# Reading a nanobody interface on 7,8-dihydroneopterin aldolase

Target, 7,8-dihydroneopterin aldolase from Verrucomicrobiota: MDKLILREMHFSARHGVLPAEAENDQPFSATVELELSTARAGASDRIEDAIDYRKVQGVVRDVIGGSRKHLIETLAEQIAGRLLAAFPEVHAVVVEVVKPRPPVDFQFAGVSVKIRREQGGAAR

Starting nanobody: QLQLVESGGGLVQAGGSMRLSCAASRNVDIDYVGWHRQAPGKQRELVAKISDGRIDYADSVKGRFTISRDNTKNTVYLQMNSLKVEDTAVYYCAAVPVAPVSPYWGQGTQVTVSS

Structure prediction before any mutation:
Amino acid sequence: MDKLILREMHFSARHGVLPAEAENDQPFSATVELELSTARAGASDRIEDAIDYRKVQGVVRDVIGGSRKHLIETLAEQIAGRLLAAFPEVHAVVVEVVKPRPPVDFQFAGVSVKIRREQGGAAR
Amino acid sequence: QLQLVESGGGLVQAGGSMRLSCAASRNVDIDYVGWHRQAPGKQRELVAKISDGRIDYADSVKGRFTISRDNTKNTVYLQMNSLKVEDTAVYYCAAVPVAPVSPYWGQGTQVTVSS
């Protein structure tokens, strides 16, 4: 299955369960993969036949820049649901949300959630 | 199990107005709701959306269309004013509830704008 991929979109936001996370920005990133055929757009070379990735970025921005959530799992679910609603031609989305430097005492390269959600049957 | 039913479509003269409704089968908290349309020979496109208190419109309908939600009736509306022949399409509503976070679609309603 062909994919359109938006790689490592960076944001500053206040998601998280800790009080300091509500009061201070921290970095987040998101990667989104849209599973669909790209053949029609590739053959026609017309923007009308492609997904406009600026609109995809807008959906991600609206979620991560929106109301505060406690869990990155919630962010990922909302991004996935909204993308599937916005782009009915997409068969599935893969969403990864990363918190690269959570305010915790131990050393690691961050925490992420990666989910895959398929288009609902009613959208066919 | 959420079901969406669109209504309000039909035939209208150019320059006229029409209001579409999208009724939800249950009273659930909605994260995202939007109207899409598909004209003959074209891809389905987003027309208007409400998400997280923000309203957004496609450029082609800004100033003419208004999306609104009545939570007491579990209904979303699309008020379409100053209609043009190019607005002719099947209009679909889509909604993503807060739980479960999954998109649901209506069956579509035809809007035909005659010159």
């Amino acid at each position: 299955m062909d994919k359109l991929i938006l790689r490592e979109m960076h944001f500053s936001a206040r998601h998280g369960v800790l009080p300091a996370e509500a009061e201070n920005d921290q970095p987040f990133s998101a990667t989104v993969e849209l599973e669909l055929s790209t053949a029609r757009a590739g053959a026609s070379d017309r923007i009308e036949d492609a997904i406009d990735y600026r609109k995809v970025q807008g959906v991600v921005r609206d979620v991560i820049g929106g109301s505060r959530k406690h869990l990155i799992e919630t962010l990922a679910e909302q991004i996935a649901g909204r993308l599937l609603a916005a782009f009915p031609e997409v068969h599935a989305v893969v969403v990864e949300v990363v918190k690269p430097r959570p305010p915790v005492d131990f050393q690691f390269a961050g925490v992420s959630v990666k989910i895959r959600r398929e288009q609902g049957g009613a959208a066919r | 199990q959420l079901q969406l039913v669109e209504s309000g479509g039909g035939l209208v003269q150019a320059g006229g107005s029409m209001r579409l409704s999208c009724a939800a089968s249950r009273n659930v908290d909605i994260d995202y709701v939007g109207w899409h349309r598909q004209a003959p020979g074209k891809q389905r496109e987003l027309v208007a959306k409400i998400s997280d208190g923000r309203i957004d419109y496609a450029d082609s309908v800004k100033g003419r269309f208004t999306i609104s939600r009545d939570n007491t009736k579990n209904t979303v509306y699309l008020q379409m004013n100053s209609l043009k022949v190019e607005d002719t399409a099947v209009y679909y509503c889509a909604a993503v509830p807060v739980a479960p976070v999954s998109p649901y679609w209506g069956q579509g309603t035809q809007v035909t704008v005659s010159s």

The site is largely helical. Target residues Asp62, Glu77, Gln78 and Arg82 offer polar and charged groups, while Gly81, Leu84, Ala85, Ala86 and Pro88 form a nonpolar surface. All structures and binding outcomes here are computational estimates, with nothing measured.

Numbering runs sequentially along each chain, without an antibody scheme. Each variant is built from and compared with the reference, the best design so far. Substitutions are always in the nanobody.

## Variant 1

Asp31 to Ala in CDR1 is paired with Ser51 to Arg in CDR2. Asp31 rests on target Gln78 and forms a salt bridge with Arg82, which Ser51 only grazes. The variant underperforms in silico and is dropped. No reliable pose emerges. Removing an acid and adding a base near Arg82 could both hurt.

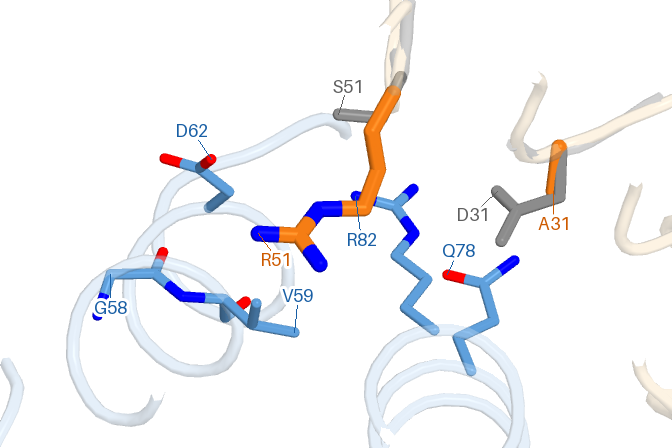
Asp31 to Ala and Ser51 to Arg overlaid on the reference pose, with old side chains gray, new ones orange and target residues, including Asp62, Gln78 and Arg82, blue. The close-ups each come from a single predicted structure, whose polar contacts are dashed; a bond that most other predictions lack is treated as absent in the text.

## Variant 2

Val96 to Tyr enlarges a CDR3 residue lying against target Gly81. This underperforms badly in silico, leaving the pose uncertain. Glycine lets a partner approach the helix closely, and a tyrosine ring probably overfills that space.

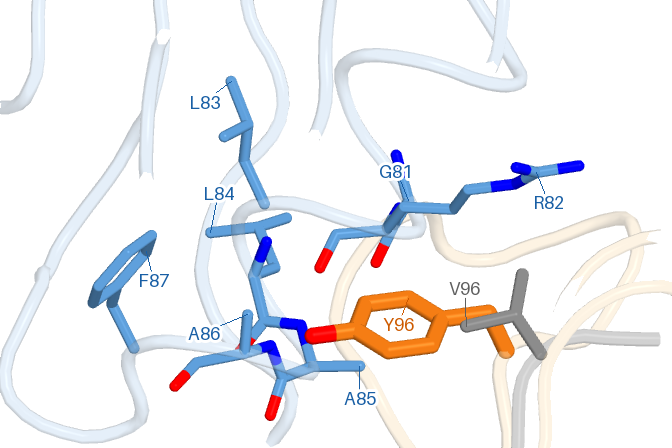
Val96 to Tyr overlaid on the reference pose, near target Gly81 and Ala85.

## Variant 3

Asp52 to His comes with Val96 to Ser. Asp52, in CDR2, hydrogen-bonds to the side chain and backbone of target Ser67, while Val96 covers target Gly81. In silico, the pair falls far below the reference, with no dependable pose. Lost hydrogen bonds, lost nonpolar packing or both could be responsible.

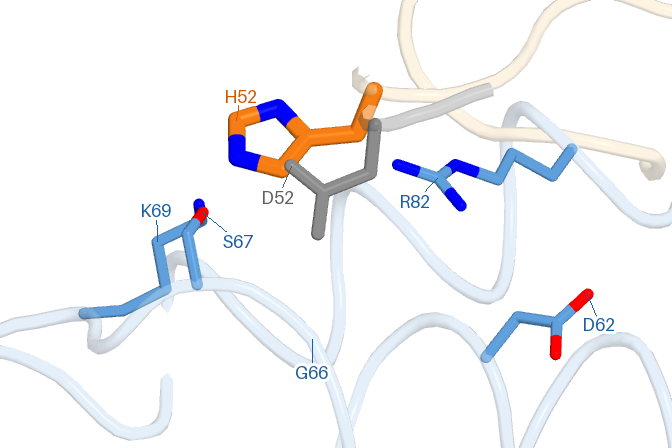
Asp52 to His overlaid on the reference pose, near target Ser67 and Arg82.

## Variant 4

Asp52 to Lys alone reverses the charge of the residue bonded to target Ser67. The variant strongly underperforms in silico and cannot be placed reliably. Lysine's side chain cannot accept hydrogen bonds, and nearby target Lys69 and Arg82 may repel it.

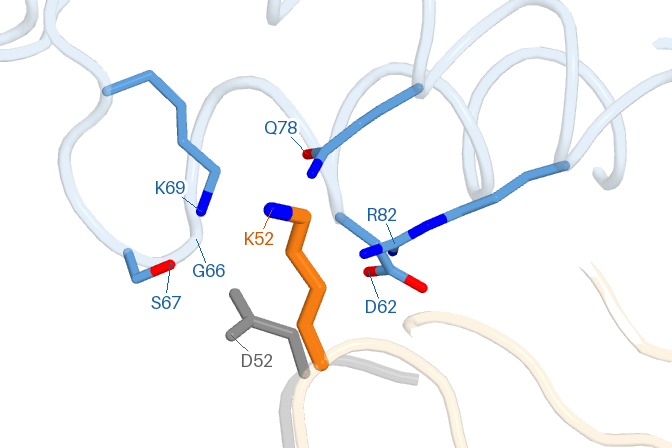
Asp52 to Lys overlaid on the reference pose, near target Ser67, Lys69 and Arg82.

## Variant 5

Val96 to Thr keeps the branched shape against target Gly81 but swaps a methyl for a hydroxyl. It underperforms by a wide margin in silico, so the starting design remains the reference. The pose is uncertain, but with size nearly constant, the cost of burying a polar group is a likely cause.

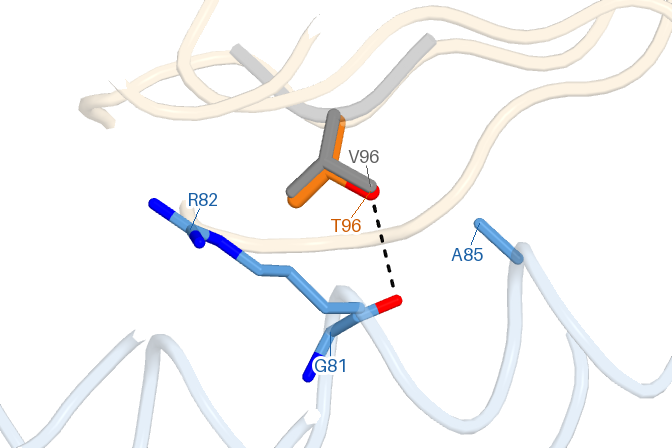
Val96 to Thr beside target Gly81, Arg82 and Ala85.

## Variant 6

Tyr32 to Trp enlarges the CDR1 ring lying on target Arg82 and Ala85. The variant greatly outperforms in silico and becomes the reference. Trp32 keeps both contacts and reaches target Ala86, while nanobody Asp52 gains a salt bridge to Arg82. The broader indole may cover the helix better and help position that arginine.

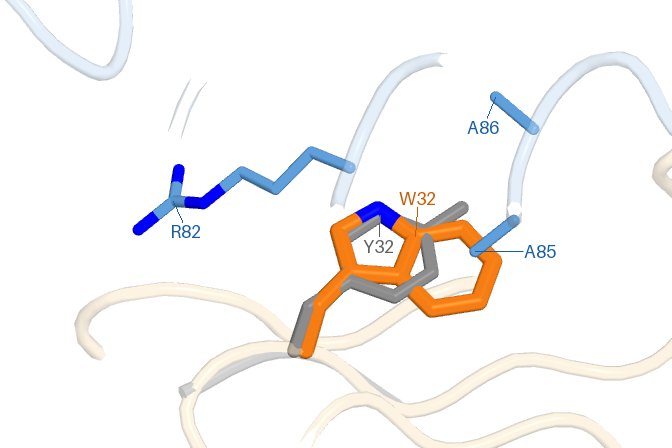
Tyr32 to Trp beside target Arg82, Ala85 and Ala86.

## Variant 7

Asp31 to Tyr replaces an acid that now hydrogen-bonds to target Gln78 and pairs with Arg82. In silico it underperforms severely, yielding no trustworthy pose. A bulky neutral ring cannot form the salt bridge, which probably explains much of the loss.

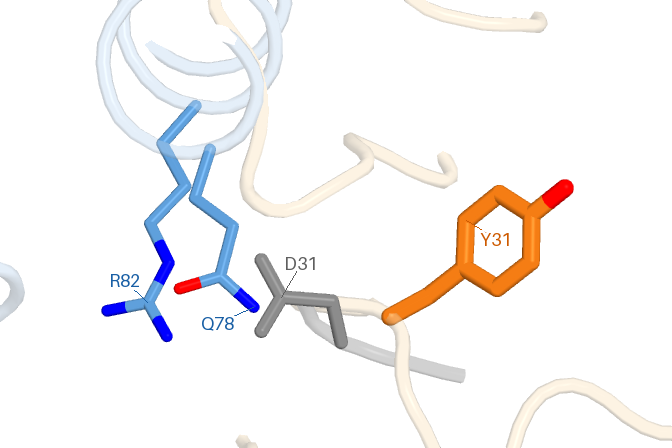
Asp31 to Tyr overlaid on the reference pose, near target Gln78 and Arg82.

## Variant 8

Pro103 to Leu alters a CDR3 contact with target Leu84 and Ala85. The reference far outperforms this variant in silico. Leucine touches the same residues, but contacts shift elsewhere: among other changes, nanobody Trp32 leaves target Ala86, and nanobody Trp105 leaves Ala85. Proline's rigidity may hold the loop in a shape that seats the wider interface.

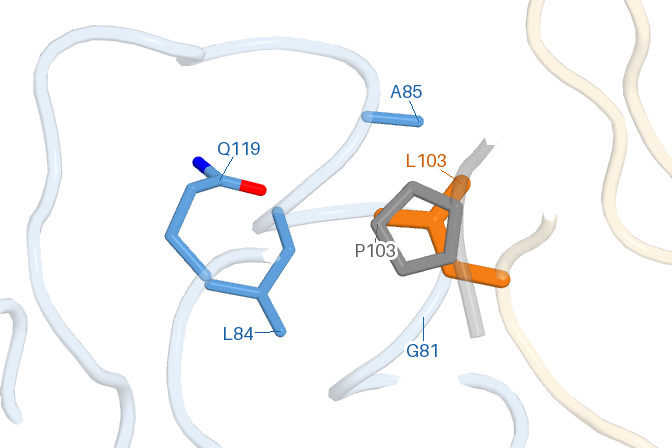
Pro103 to Leu beside target Leu84 and Ala85.

## Variant 9

Val101 to Ile adds a carbon to a CDR3 residue touching target Glu77. The two designs perform about equally in silico, and valine stays. Isoleucine also touches only Glu77, so its extra bulk apparently adds little.

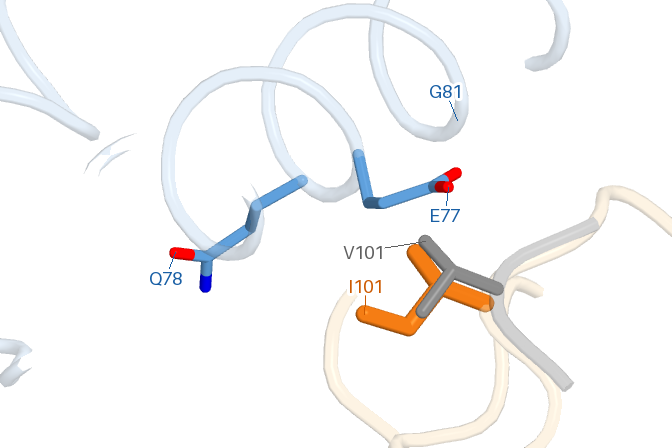
Val101 to Ile beside target Glu77, Gln78 and Gly81.

## Variant 10

Asp31 to Glu lengthens the acid engaging target Gln78 and Arg82, while Trp32 to Ile removes the ring on target Arg82, Ala85 and Ala86. Together they underperform heavily in silico, with no credible pose. A displaced charge or reduced packing could explain this, so glutamate cannot be judged separately.

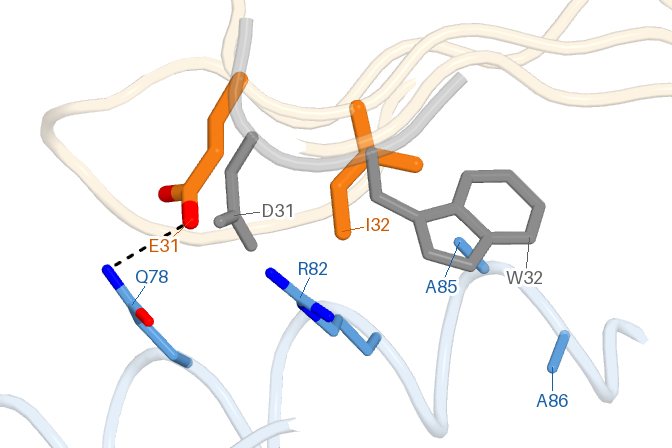
Asp31 to Glu and Trp32 to Ile beside target Gln78, Arg82, Ala85 and Ala86.

## Variant 11

Trp32 to Phe puts a smaller ring where the indole meets target Arg82, Ala85 and Ala86. This underperforms sharply in silico. All those contacts persist, and nanobody Leu46 reaches Ala86, while nanobody Lys49 loses its salt bridge to target Asp62. Phenylalanine probably covers the same residues less completely.

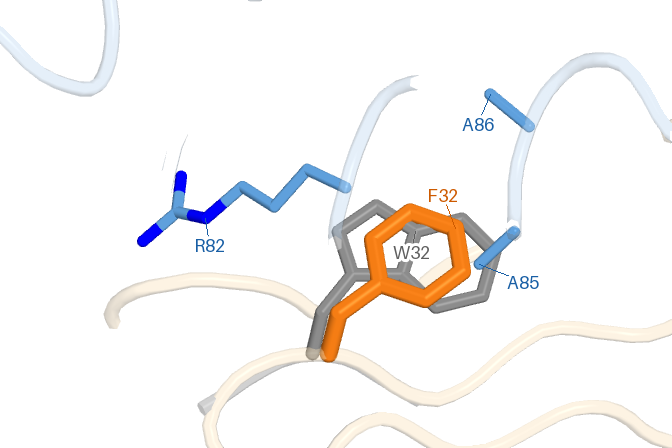
Trp32 to Phe beside target Arg82, Ala85 and Ala86.

## Variant 12

Asp52 to Arg reverses a charge now paired with target Arg82. In silico, the variant trails far behind the reference. Arg52 hydrogen-bonds to the backbone of target Asp62, and nanobody Ser51 bonds to Arg82. However, the two arginines sit close together, and trading attraction for repulsion likely outweighs those gains.

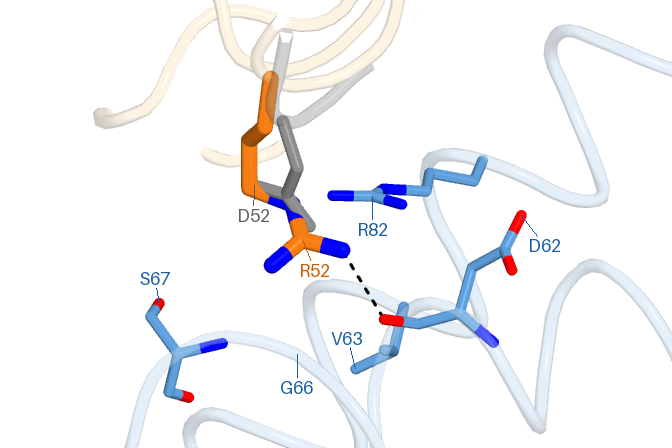
Asp52 to Arg beside target Asp62 and Arg82.

## Variant 13

Asp31 to Trp exchanges the small partner of target Gln78 and Arg82 for the largest side chain. It greatly underperforms in silico, and its pose is unresolved. As with tyrosine, aromatic surface seems a poor replacement for charge here.

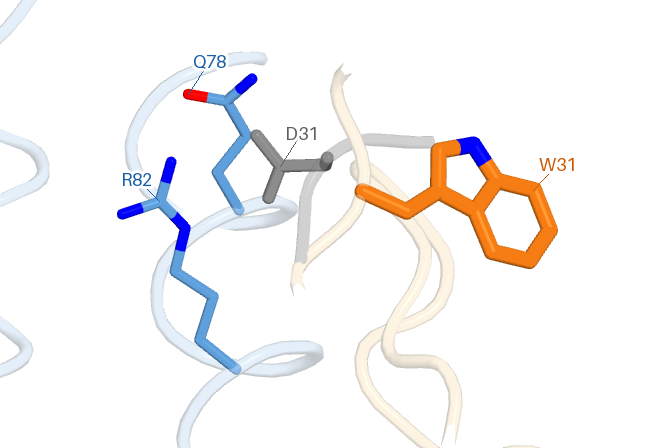
Asp31 to Trp overlaid on the reference pose, near target Gln78 and Arg82.

## Variant 14

Asp31 to Trp joins Trp32 to Phe, changing neighbours that together contact target Gln78, Arg82, Ala85 and Ala86. The combination underperforms badly in silico, again without a reliable pose. Each substitution is costly alone, and moving the indole one position along apparently rescues neither.

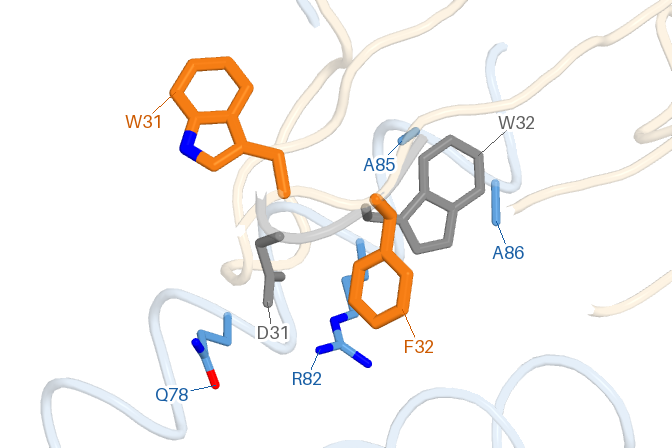
Asp31 to Trp and Trp32 to Phe overlaid on the reference pose, near target Gln78, Arg82 and Ala85.

## Variant 15

Ser51 to Glu adds an acid where serine brushes target Arg82. The variant underperforms in silico. Glu51 forms a salt bridge with Arg82 but also approaches target Asp62, which loses its pairing with nanobody Lys49. Repulsion between the acids may cost more than the new bridge provides.

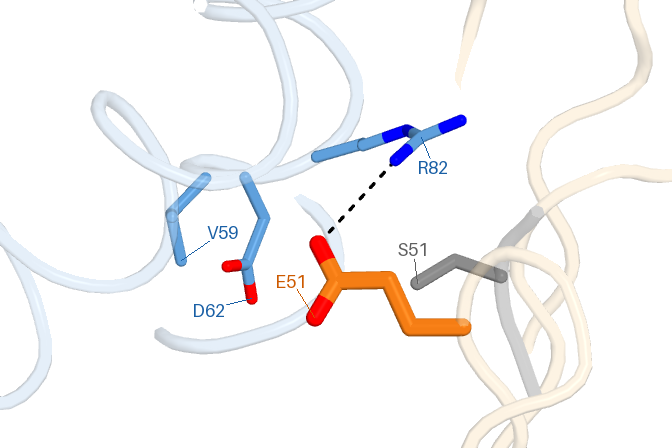
Ser51 to Glu beside target Val59, Asp62 and Arg82.

## Variant 16

Asp52 to Ala removes a carboxylate paired with target Arg82. It underperforms in silico, leaving variant 6 as the reference. Alanine makes no lasting target contact, although nanobody Ser51 gains a hydrogen bond to Arg82, among other shifts. The loss is milder than with arginine, suggesting that removing this charge costs less than reversing it.

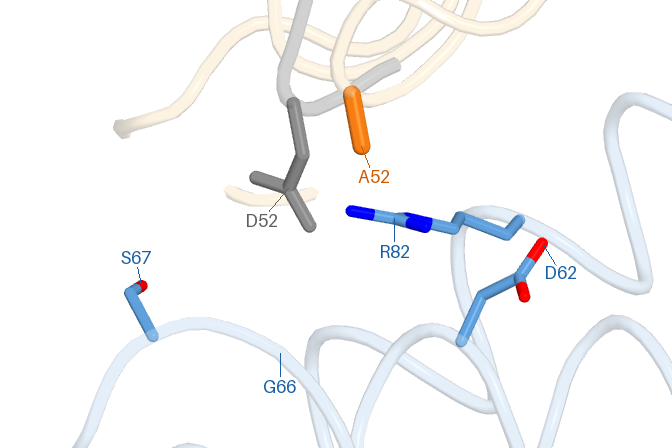
Asp52 to Ala beside target Asp62, Ser67 and Arg82.

## Variant 17

Val101 to Gln and Ser102 to Arg alter adjacent CDR3 residues. Valine touches target Glu77, while serine has no stable target contact. The pair outperforms in silico and is carried forward as the reference. Gln101 lies against both Glu77 and Gln78, whereas Arg102 finds no steady partner. Longer reach may help, but neither substitution can be credited alone. Nanobody Lys49 loses its bridge to target Asp62, which suggests that bridge is dispensable.

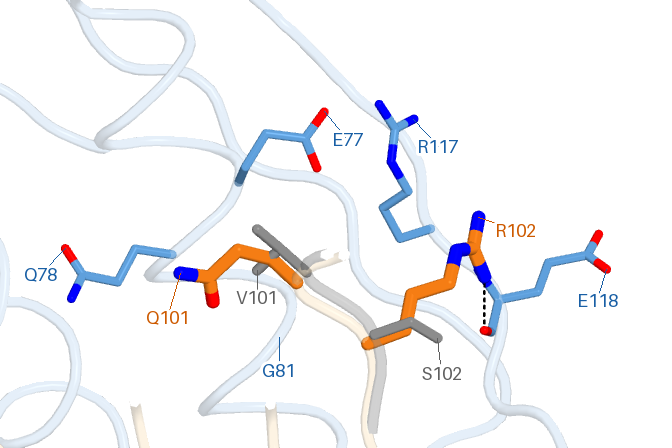
Val101 to Gln and Ser102 to Arg beside target Glu77, Gln78, Arg117 and Glu118.

## Variant 18

Gln101 to Leu makes the side chain on target Glu77 and Gln78 nonpolar. In silico, this outperforms the reference and replaces it. The partners are unchanged, so contacts alone do not explain the gain. Leucine may better suit the hydrocarbon stems of these polar residues.

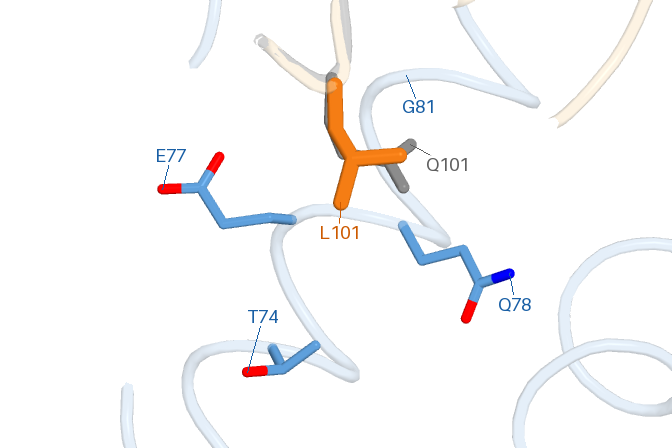
Gln101 to Leu beside target Thr74, Glu77 and Gln78.

## Variant 19

Trp32 to Tyr restores the starting residue where the indole covers target Arg82, Ala85 and Ala86. The variant underperforms in silico, and tryptophan stays. Tyrosine reaches the same residues here, so, as with phenylalanine, a smaller ring surface is the likely drawback.

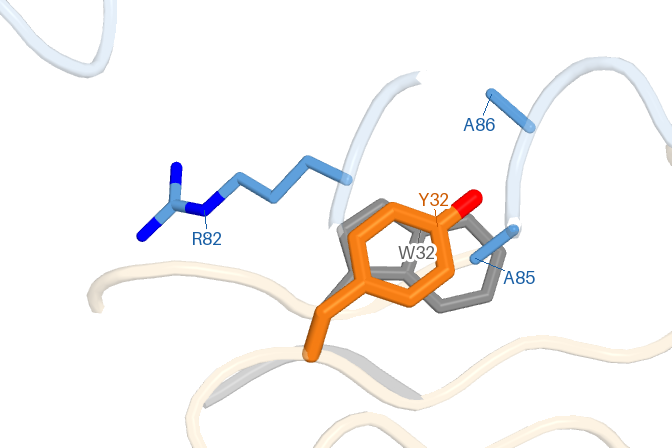
Trp32 to Tyr beside target Arg82, Ala85 and Ala86.

## What this target wants from a binder

Variant 18 is the best overall. It carries Tyr32 to Trp, Val101 to Leu and Ser102 to Arg, and far outperforms the starting design in silico, with a confidently predicted interface.

Final nanobody: QLQLVESGGGLVQAGGSMRLSCAASRNVDIDWVGWHRQAPGKQRELVAKISDGRIDYADSVKGRFTISRDNTKNTVYLQMNSLKVEDTAVYYCAAVPVAPLRPYWGQGTQVTVSS

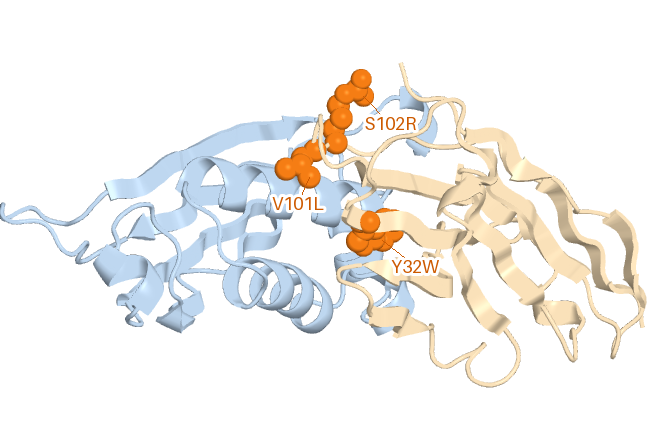
The final complex, with the target pale blue, the nanobody pale orange and side chains that differ from the start as orange spheres.

The predictions favor surrounding target Arg82 with the nanobody's short acids, Asp31 and Asp52, and the broad ring of Trp32. In CDR3 they favor small, nonpolar Val96 against target Gly81, rigid Pro103 over Leu84 and Ala85, and nonpolar Leu101 across Glu77 and Gln78. The separate value of nanobody Arg102 is unknown.

Nanobody Arg54 pairs with target Asp62, while framework residues His36, Arg44 and Trp105 gather around target Pro88. These complete the modelled interface, though no variant tests them.

The predictions disfavor aromatic residues at nanobody position 31, smaller rings at 32, glutamate at 51, a lost or reversed charge at 52, bulk or polarity at 96, and leucine at 103.